A tryptophan on a β-strand lies at the heart of the site studied here on pyridoxamine 5'-phosphate oxidase from Heliobacterium, with two arginines close by. The complexes were modelled rather than measured, so every binding outcome is a prediction.

Target sequence: MKEAIEFLNAHKTGCFATVENGKPRVRPWAFMLEDGGKFWFCTANNKDVYRQLKENPHMEFTSWEVFTIFRISGEVKFSQDIEMKKKILEENPGLKSLYGANDPVFEIFYLEHGNISFAGKTYEF

Starting minibinder, 67 residues: MSKELRKEILRQLQIALAMRMGDDVIPFTEEVFRESLKKFLPVAREVYGGDALKLIEEDLEQMLADN

Predicted starting complex, target first:
Amino acid sequence: MKEAIEFLNAHKTGCFATVENGKPRVRPWAFMLEDGGKFWFCTANNKDVYRQLKENPHMEFTSWEVFTIFRISGEVKFSQDIEMKKKILEENPGLKSLYGANDPVFEIFYLEHGNISFAGKTYEF
Amino acid sequence: MSKELRKEILRQLQIALAMRMGDDVIPFTEEVFRESLKKFLPVAREVYGGDALKLIEEDLEQMLADN
């Protein structure tokens, strides 16, 4: 588990899958941070990803480097935690070119339970 | 030290690009990429300093000339 989180922090960009009307949707996306067993992501509330996750909270994110593959899946929960929004922006400074912590469109969400697949091993959390 | 800072700046650019373009509605175009870069550079200068941006000048030139 620790090595999987280290890989994810070194390879934050990948593909993010959601469900829309029973069909898969996927796009480039980035992981934000892990804290206390929660895996955090973000979006804007005017994006399709936000609407799709509100209608169906199931997601999967994958990132990889050469032959190493990371996957995480589960059901998301949204949060209004302003201190976590600030932490996300501090740990991902490039994101400040899109959002500020108090922007009303800036939304954060997390996985607390789900499945991780990393380097041929699977973890339930 | 300078190699690690270059990698960090480029990683933050990659994150910003993914999050800006990661929507089912807006396809990634050269215009969107150039606009995203214009918005990223002032932020990167504020966070890492103007001298740090010199570390990625060659990478930026390649990104803007190719693809």
């Amino acid at each position: 588990m620790k090595e999987a989180i280290e890989f994810l922090n070194a390879h934050k960009t990948g593909c993010f899958a959601t469900v829309e009307n029973g069909k898969p949707r996927v796009r480039p996306w980035a992981f934000m941070l892990e804290d206390g067993g929660k895996f955090w992501f973000c979006t804007a509330n005017n994006k399709d990803v936000y609407r799709q996750l509100k209608e169906n909270p199931h997601m999967e994110f994958t990132s990889w480097e050469v032959f190493t593959i990371f996957r995480i899946s589960g059901e998301v929960k949204f949060s209004q935690d302003i201190e976590m929004k600030k932490k996300i922006l501090e740990e991902n400074p490039g994101l400040k070119s899109l959002y500020g912590a108090n922007d009303p469109v800036f939304e954060i969400f997390y996985l607390e339970h789900g499945n991780i697949s990393f380097a041929g091993k699977t973890y339930e959390f | 030290m300078s190699k690690e800072l270059r990698k960090e700046i480029l990683r933050q650019l990659q994150i910003a690009l993914a999050m800006r373009m990661g929507d089912d509605v807006i396809p990634f175009t050269e215009e969107v990429f150039r606009e995203s870069l214009k918005k990223f550079l002032p932020v990167a200068r504020e966070v890492y300093g103007g001298d740090a941006l010199k570390l990625i000048e060659e990478d930026l030139e390649q990104m803007l000339a190719d693809n």

From the binder's first helix, Met19 lay against target Trp29, Ala30, Met32, Cys42 and Leu95. Asp24, in the following loop, paired with target Arg27, while the second helix rested on the target stretch from Pro93 to Ser97. Each mutant was built on the current lead, initially this starting design, and compared with it.

## Mutant 1: G22Y

Binder Gly22, at the end of the first helix, grazed target Arg27, Pro28, Trp29 and Lys47. G22Y was predicted to bind more weakly than the current lead. The tyrosine found no stable contact, suggesting that its ring was poorly accommodated.

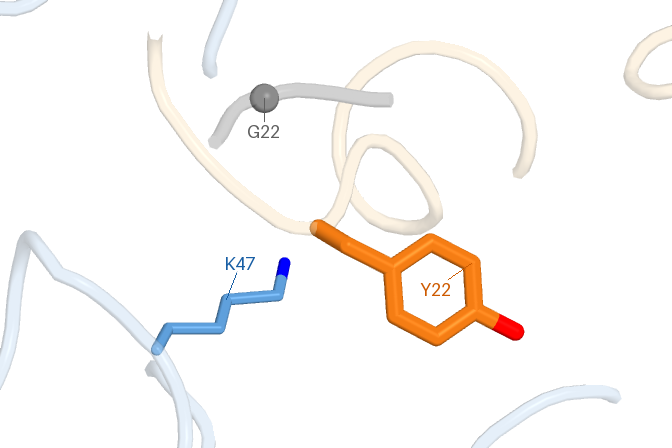
G22Y near target Lys47, with the old binder overlaid on the new pose, the old side chain gray, the new orange and target residues blue. Throughout, dashed lines are the polar contacts of just the one model drawn; the discussion ignores those that don't recur across predictions.

## Mutant 2: R11F, G22R, V25I

Binder Arg11 and Val25, like Gly22, made only marginal contacts, with target Ala10 and Asp48 respectively. With these three substitutions, the modelled association seemed to deteriorate. Phe11 packed on target Ala10 and Lys12, and Arg22 hydrogen-bonded to the target's Asn46 backbone, but binder Asp23 lost its packing on Lys47. Crowding at position 22 may have contributed.

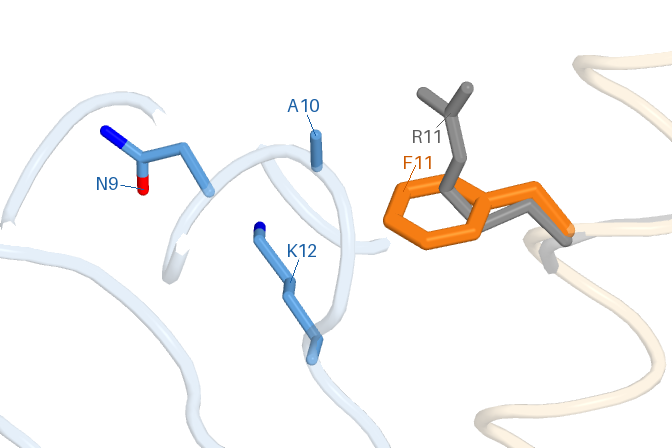
R11F beside target Asn9, Ala10 and Lys12.

## Mutant 3: F40M

Phe40, on the binder's second helix, covered target Gly94. If F40M was introduced, binding was expected to weaken. Methionine merely brushed target Ser97. Glycine leaves its backbone exposed, and a flat ring probably covered it better than a flexible chain.

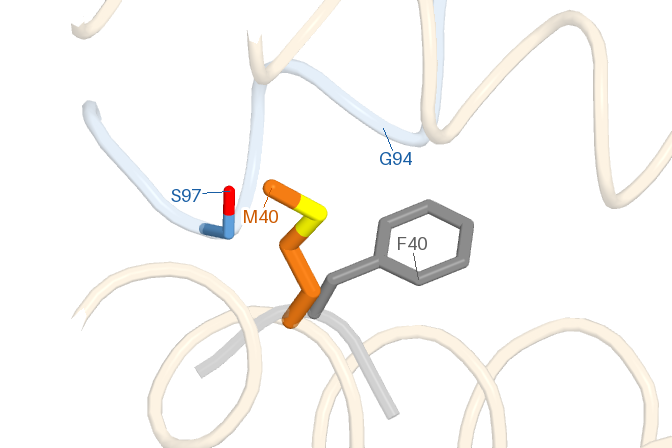
F40M near target Gly94 and Ser97.

## Mutant 4: V25P

Val25, in the binder's loop, scarcely reached target Asp48. The V25P variant was predicted to bind on par with the current lead and was not retained. Proline made no lasting contact, so the valine had apparently contributed little.

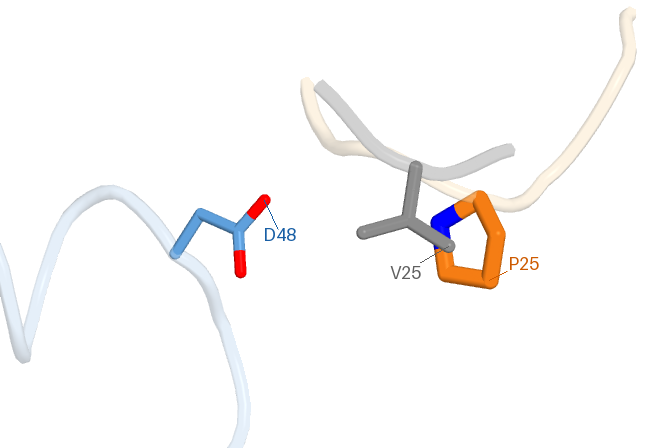
V25P near target Asp48.

## Mutant 5: Q12G, I15D, R20F

On the binder's first helix, Gln12 packed on target Asn92 and Pro93 and hydrogen-bonded to the Gly94 backbone. Ile15 lay on target Lys12 and Ala30, and Arg20 on Leu98. Against the current lead, the substitutions lowered predicted affinity sharply, and no reliable pose emerged. Removing a hydrogen bond and placing a charge on a hydrophobic contact were both plausible causes.

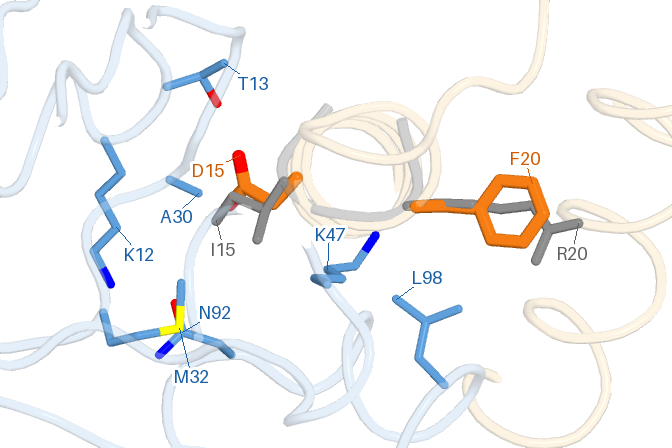
I15D and R20F with target residues including Lys12, Ala30 and Leu98.

## Mutant 6: D24Y, K39T, F40H

Binder Asp24 formed a salt bridge with target Arg27, Lys39 grazed Ser97, and Phe40 covered Gly94. Once all three were replaced, computed binding suffered badly. The pose was too uncertain to interpret, though losing both an ion pair and a nonpolar ring could explain the decline.

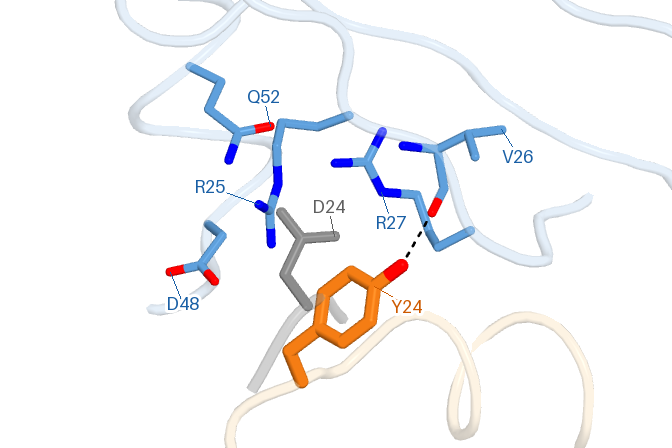
D24Y near target Arg25, Arg27 and Asp48.

## Mutant 7: D23N, F40Y, Y48R

Binder Asp23 packed on target Lys47 and hydrogen-bonded to the Asp48 backbone, Phe40 covered Gly94, and binder Tyr48 skimmed Pro93. This mutant was predicted to bind far more weakly than the current lead. Tyr40 still covered Gly94, and Asn23 gained hydrogen bonds to target Thr43 and Tyr99. However, Arg48 made no stable contact and Met19 lost its backbone hydrogen bond to target Lys47, perhaps reflecting an unfavorable shift around the loop.

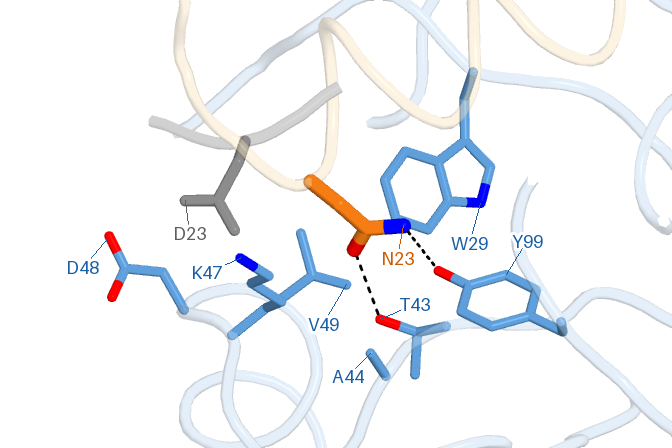
D23N among target Trp29, Thr43, Lys47 and Tyr99.

## Mutant 8: M19W

Besides filling the hydrophobic pocket beside target Trp29, binder Met19 made a backbone hydrogen bond to Lys47. With M19W, the modelled association seemed to deteriorate severely, leaving no credible pose. The rigid indole was probably too large for the pocket.

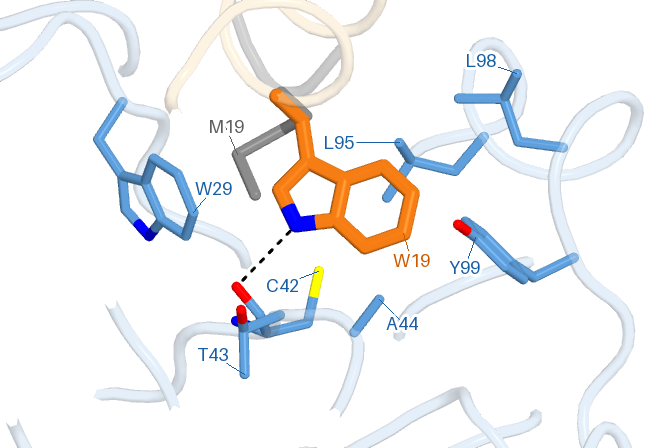
M19W among target Trp29, Cys42, Leu95 and Leu98.

## Mutant 9: R11Q, V25S, V43T

Binder Arg11 and Val25 lightly touched target Ala10 and Asp48, while Val43, on the second helix, packed on Lys96 and Ser97. If these substitutions were introduced together, binding was expected to improve, and the mutant became the current lead. Gln11 hydrogen-bonded to the target's Asn9 backbone, Thr43 preserved the valine's packing, and Ser25 remained peripheral. Binder Met21 gained contact with target Pro28, although Ala16 left Gly94 and Met19 left Met32. The new hydrogen bond may have helped, but no substitution was tested alone.

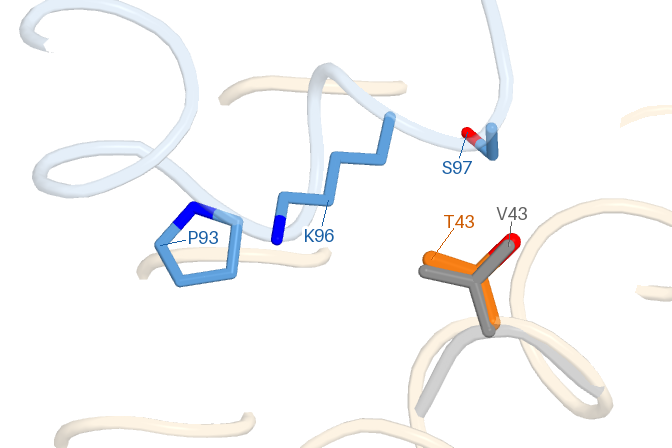
V43T beside target Pro93, Lys96 and Ser97.

## Mutant 10: I15W, R20A, D24E

Binder Ile15 packed on target Lys12 and Ala30, Arg20 now only grazed Leu98, and Asp24 paired with Arg27. The variant was predicted to show much weaker binding than the current lead, and could not be placed reliably. Excess bulk at position 15 was one possible cause.

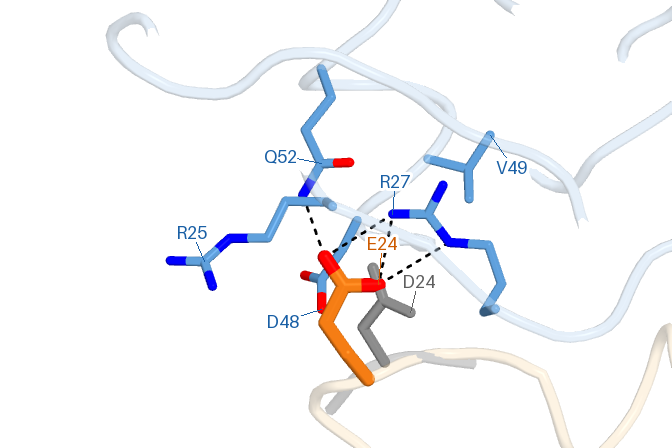
D24E near target Arg25, Arg27 and Asp48.

## Mutant 11: G22S

Binder Gly22 sat just within reach of target Arg27, Pro28, Trp29 and Val49. Relative to the current lead, G22S lowered predicted affinity, even though serine packed on Trp29. Glycine may have suited this helix end through its small size or backbone flexibility.

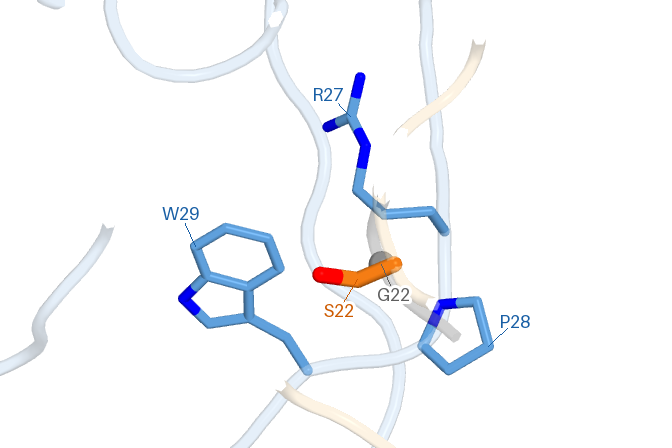
G22S beside target Arg27, Pro28 and Trp29.

## Mutant 12: Q12M, Q14K, D24E

Binder Gln12 hydrogen-bonded to target Gly94, Gln14 brushed Thr13, and Asp24 paired with Arg27. With these replaced, computed binding suffered. Glu24 reached both target Arg25 and Arg27, and Gln11 gained backbone partners, but Met12 could not keep the Gly94 hydrogen bond. Binder Phe40 and Thr43 also lost their packing, and these losses presumably outweighed the gains.

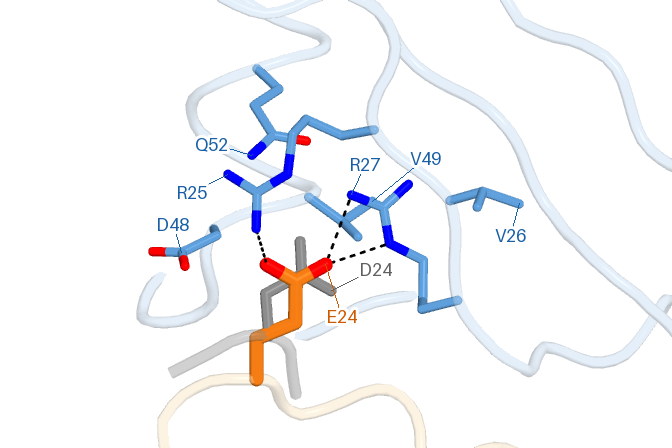
D24E with target Arg25, Arg27 and Asp48.

## Mutant 13: M19Q, G22S, P42K

Binder Met19 occupied the pocket, Gly22 bordered target Trp29, and Pro42, on the second helix, had no stable partner. This mutant was predicted to bind about as strongly as the current lead, which was kept. Gln19 retained the backbone bond to target Lys47 and packed on Leu95 and Leu98, while Ser22 touched Trp29 and hydrogen-bonded to Lys47. Since G22S alone had been unfavorable, the accompanying substitutions apparently compensated.

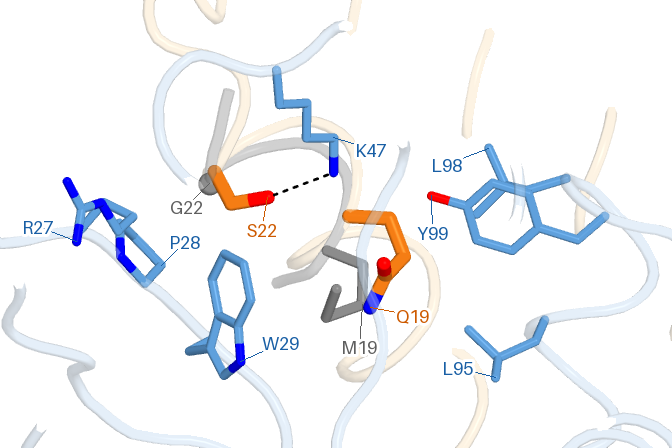
M19Q and G22S among target Trp29, Lys47, Leu95 and Leu98.

## Mutant 14: I56T

Ile56 lay in a binder loop without persistent target contact. With I56T, the modelled association seemed to improve, and this mutant became the current lead. Threonine also made no stable contact, so the interface did not explain the gain; an effect on the binder's own fold was possible.

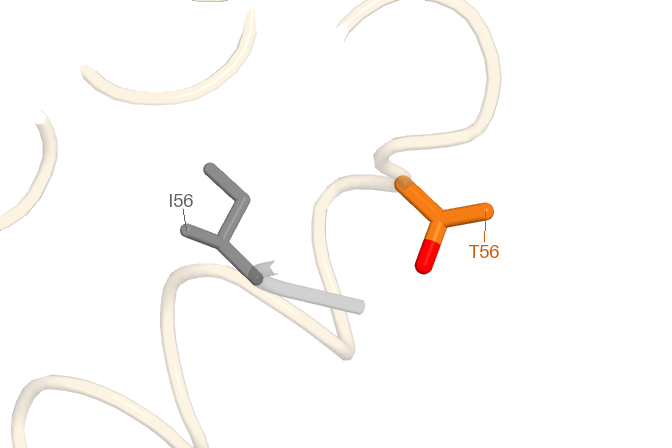
I56T, with the old binder overlaid on the new pose and no target residue near enough to draw.

## Mutant 15: Q12H, M21F, K39F

Binder Gln12 bonded to target Gly94, Met21 packed on Pro28, and Lys39 grazed Ser97. If these substitutions were introduced, binding was expected to weaken greatly. His12 kept its packing but lacked the hydrogen bond, Phe21 lost Pro28, and Phe39 remained marginal. Binder Asp24 also lost a salt bridge to target Arg25 present in this lead, so several losses probably combined.

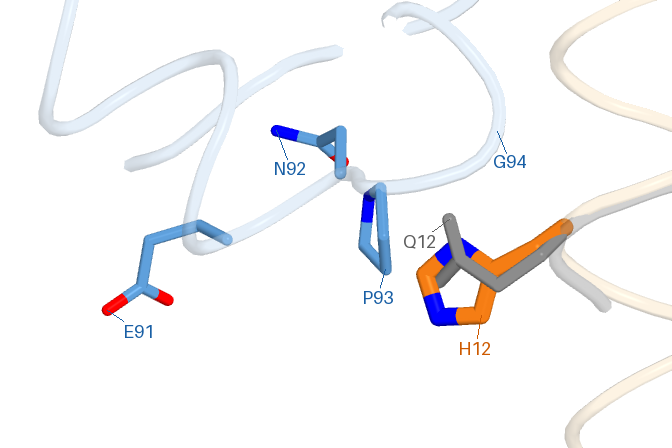
Q12H beside target Asn92, Pro93 and Gly94.

## Mutant 16: Q11I, R20N, D24N

Binder Gln11 bonded to the target's Asn9 backbone, Arg20 brushed Leu98, and Asp24 paired with Arg25 and Arg27. The variant was predicted to show weaker binding than the current lead. Ile11 made no lasting contact, and Asn20 remained peripheral. Asn24 hydrogen-bonded to target Arg27 and the Val26 backbone, probably a poor exchange for two salt bridges.

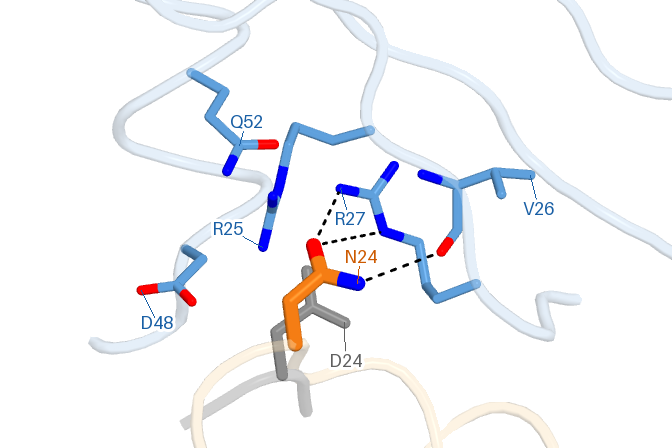
D24N near target Arg25, Val26 and Arg27.

## Mutant 17: G22F, T43Y, Y48M

Binder Gly22 bordered target Trp29, Thr43 packed on Lys96 and Ser97, and Tyr48 skimmed Pro93. Measured only by computation against the current lead, these substitutions lowered affinity markedly. Phe22 packed on target Arg27 and Pro28, displacing, it appeared, the contacts of binder Asp24 and Met21 there. Tyr43 moved onto target Pro93 and Gly94, and Met48 found no partner.

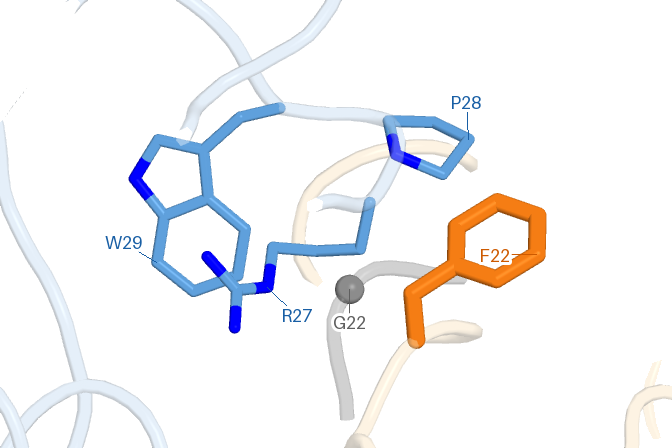
G22F beside target Arg27, Pro28 and Trp29.

## Mutant 18: A18L

Ala18, on the binder's first helix, fitted against target Thr13 and Trp29. With A18L, predicted binding suffered. Leucine touched Pro28 instead of Trp29, while binder Met21 lost Pro28 and Asp24 lost its packing on Arg27. The larger side chain probably disturbed a close fit.

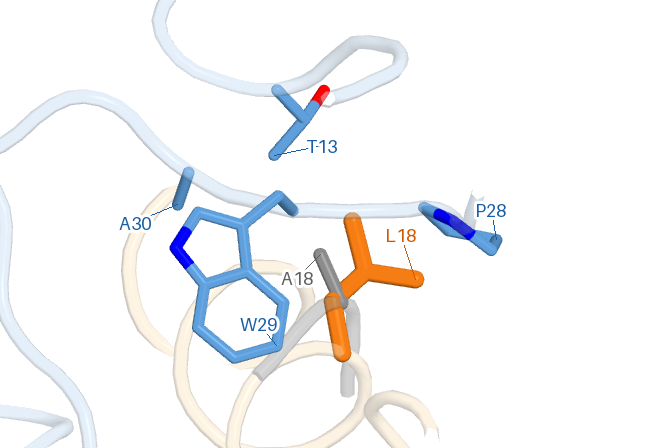
A18L among target Thr13, Pro28, Trp29 and Ala30.

## What the predictions favor

The best design was mutant 14, which carried R11Q, V25S, V43T and I56T and was predicted to bind far better than the start, with a confidently modelled interface.

Final sequence: MSKELRKEILQQLQIALAMRMGDDSIPFTEEVFRESLKKFLPTAREVYGGDALKLTEEDLEQMLADN

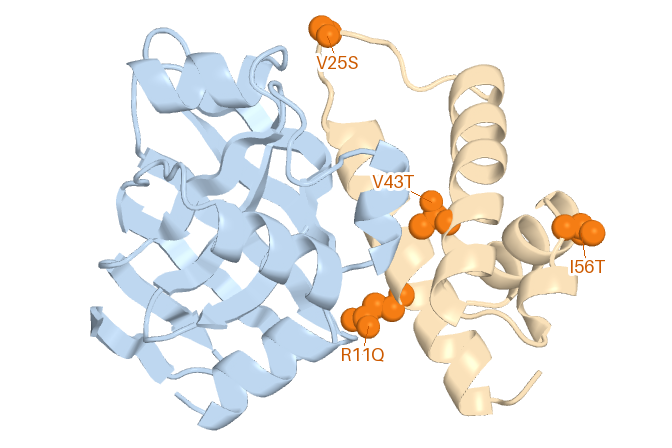
The final complex, with the target pale blue, the binder pale orange and the substituted side chains as orange spheres.

The predictions favored a close fit around target Trp29, with small residues at binder positions 18 and 22, a medium hydrophobic residue at 15 and a slender one at 19. Methionine served at 19, although glutamine was tolerated in one combination. Polar contacts flanked this center: binder Gln11 and Gln12 bonded to the target backbone at Asn9 and Gly94, and Asp24 faced Arg25 and Arg27. On the second helix, the models favored phenylalanine at 40 over target Gly94 and a compact residue at 43 against Lys96 and Ser97. Away from the interface, threonine was preferred to isoleucine at 56.

The models argued against added bulk at binder positions 18, 19 and 22 and, less directly, against removing the charge at 24 or the amide at 12. New contacts rarely paid when they came at the expense of existing ones.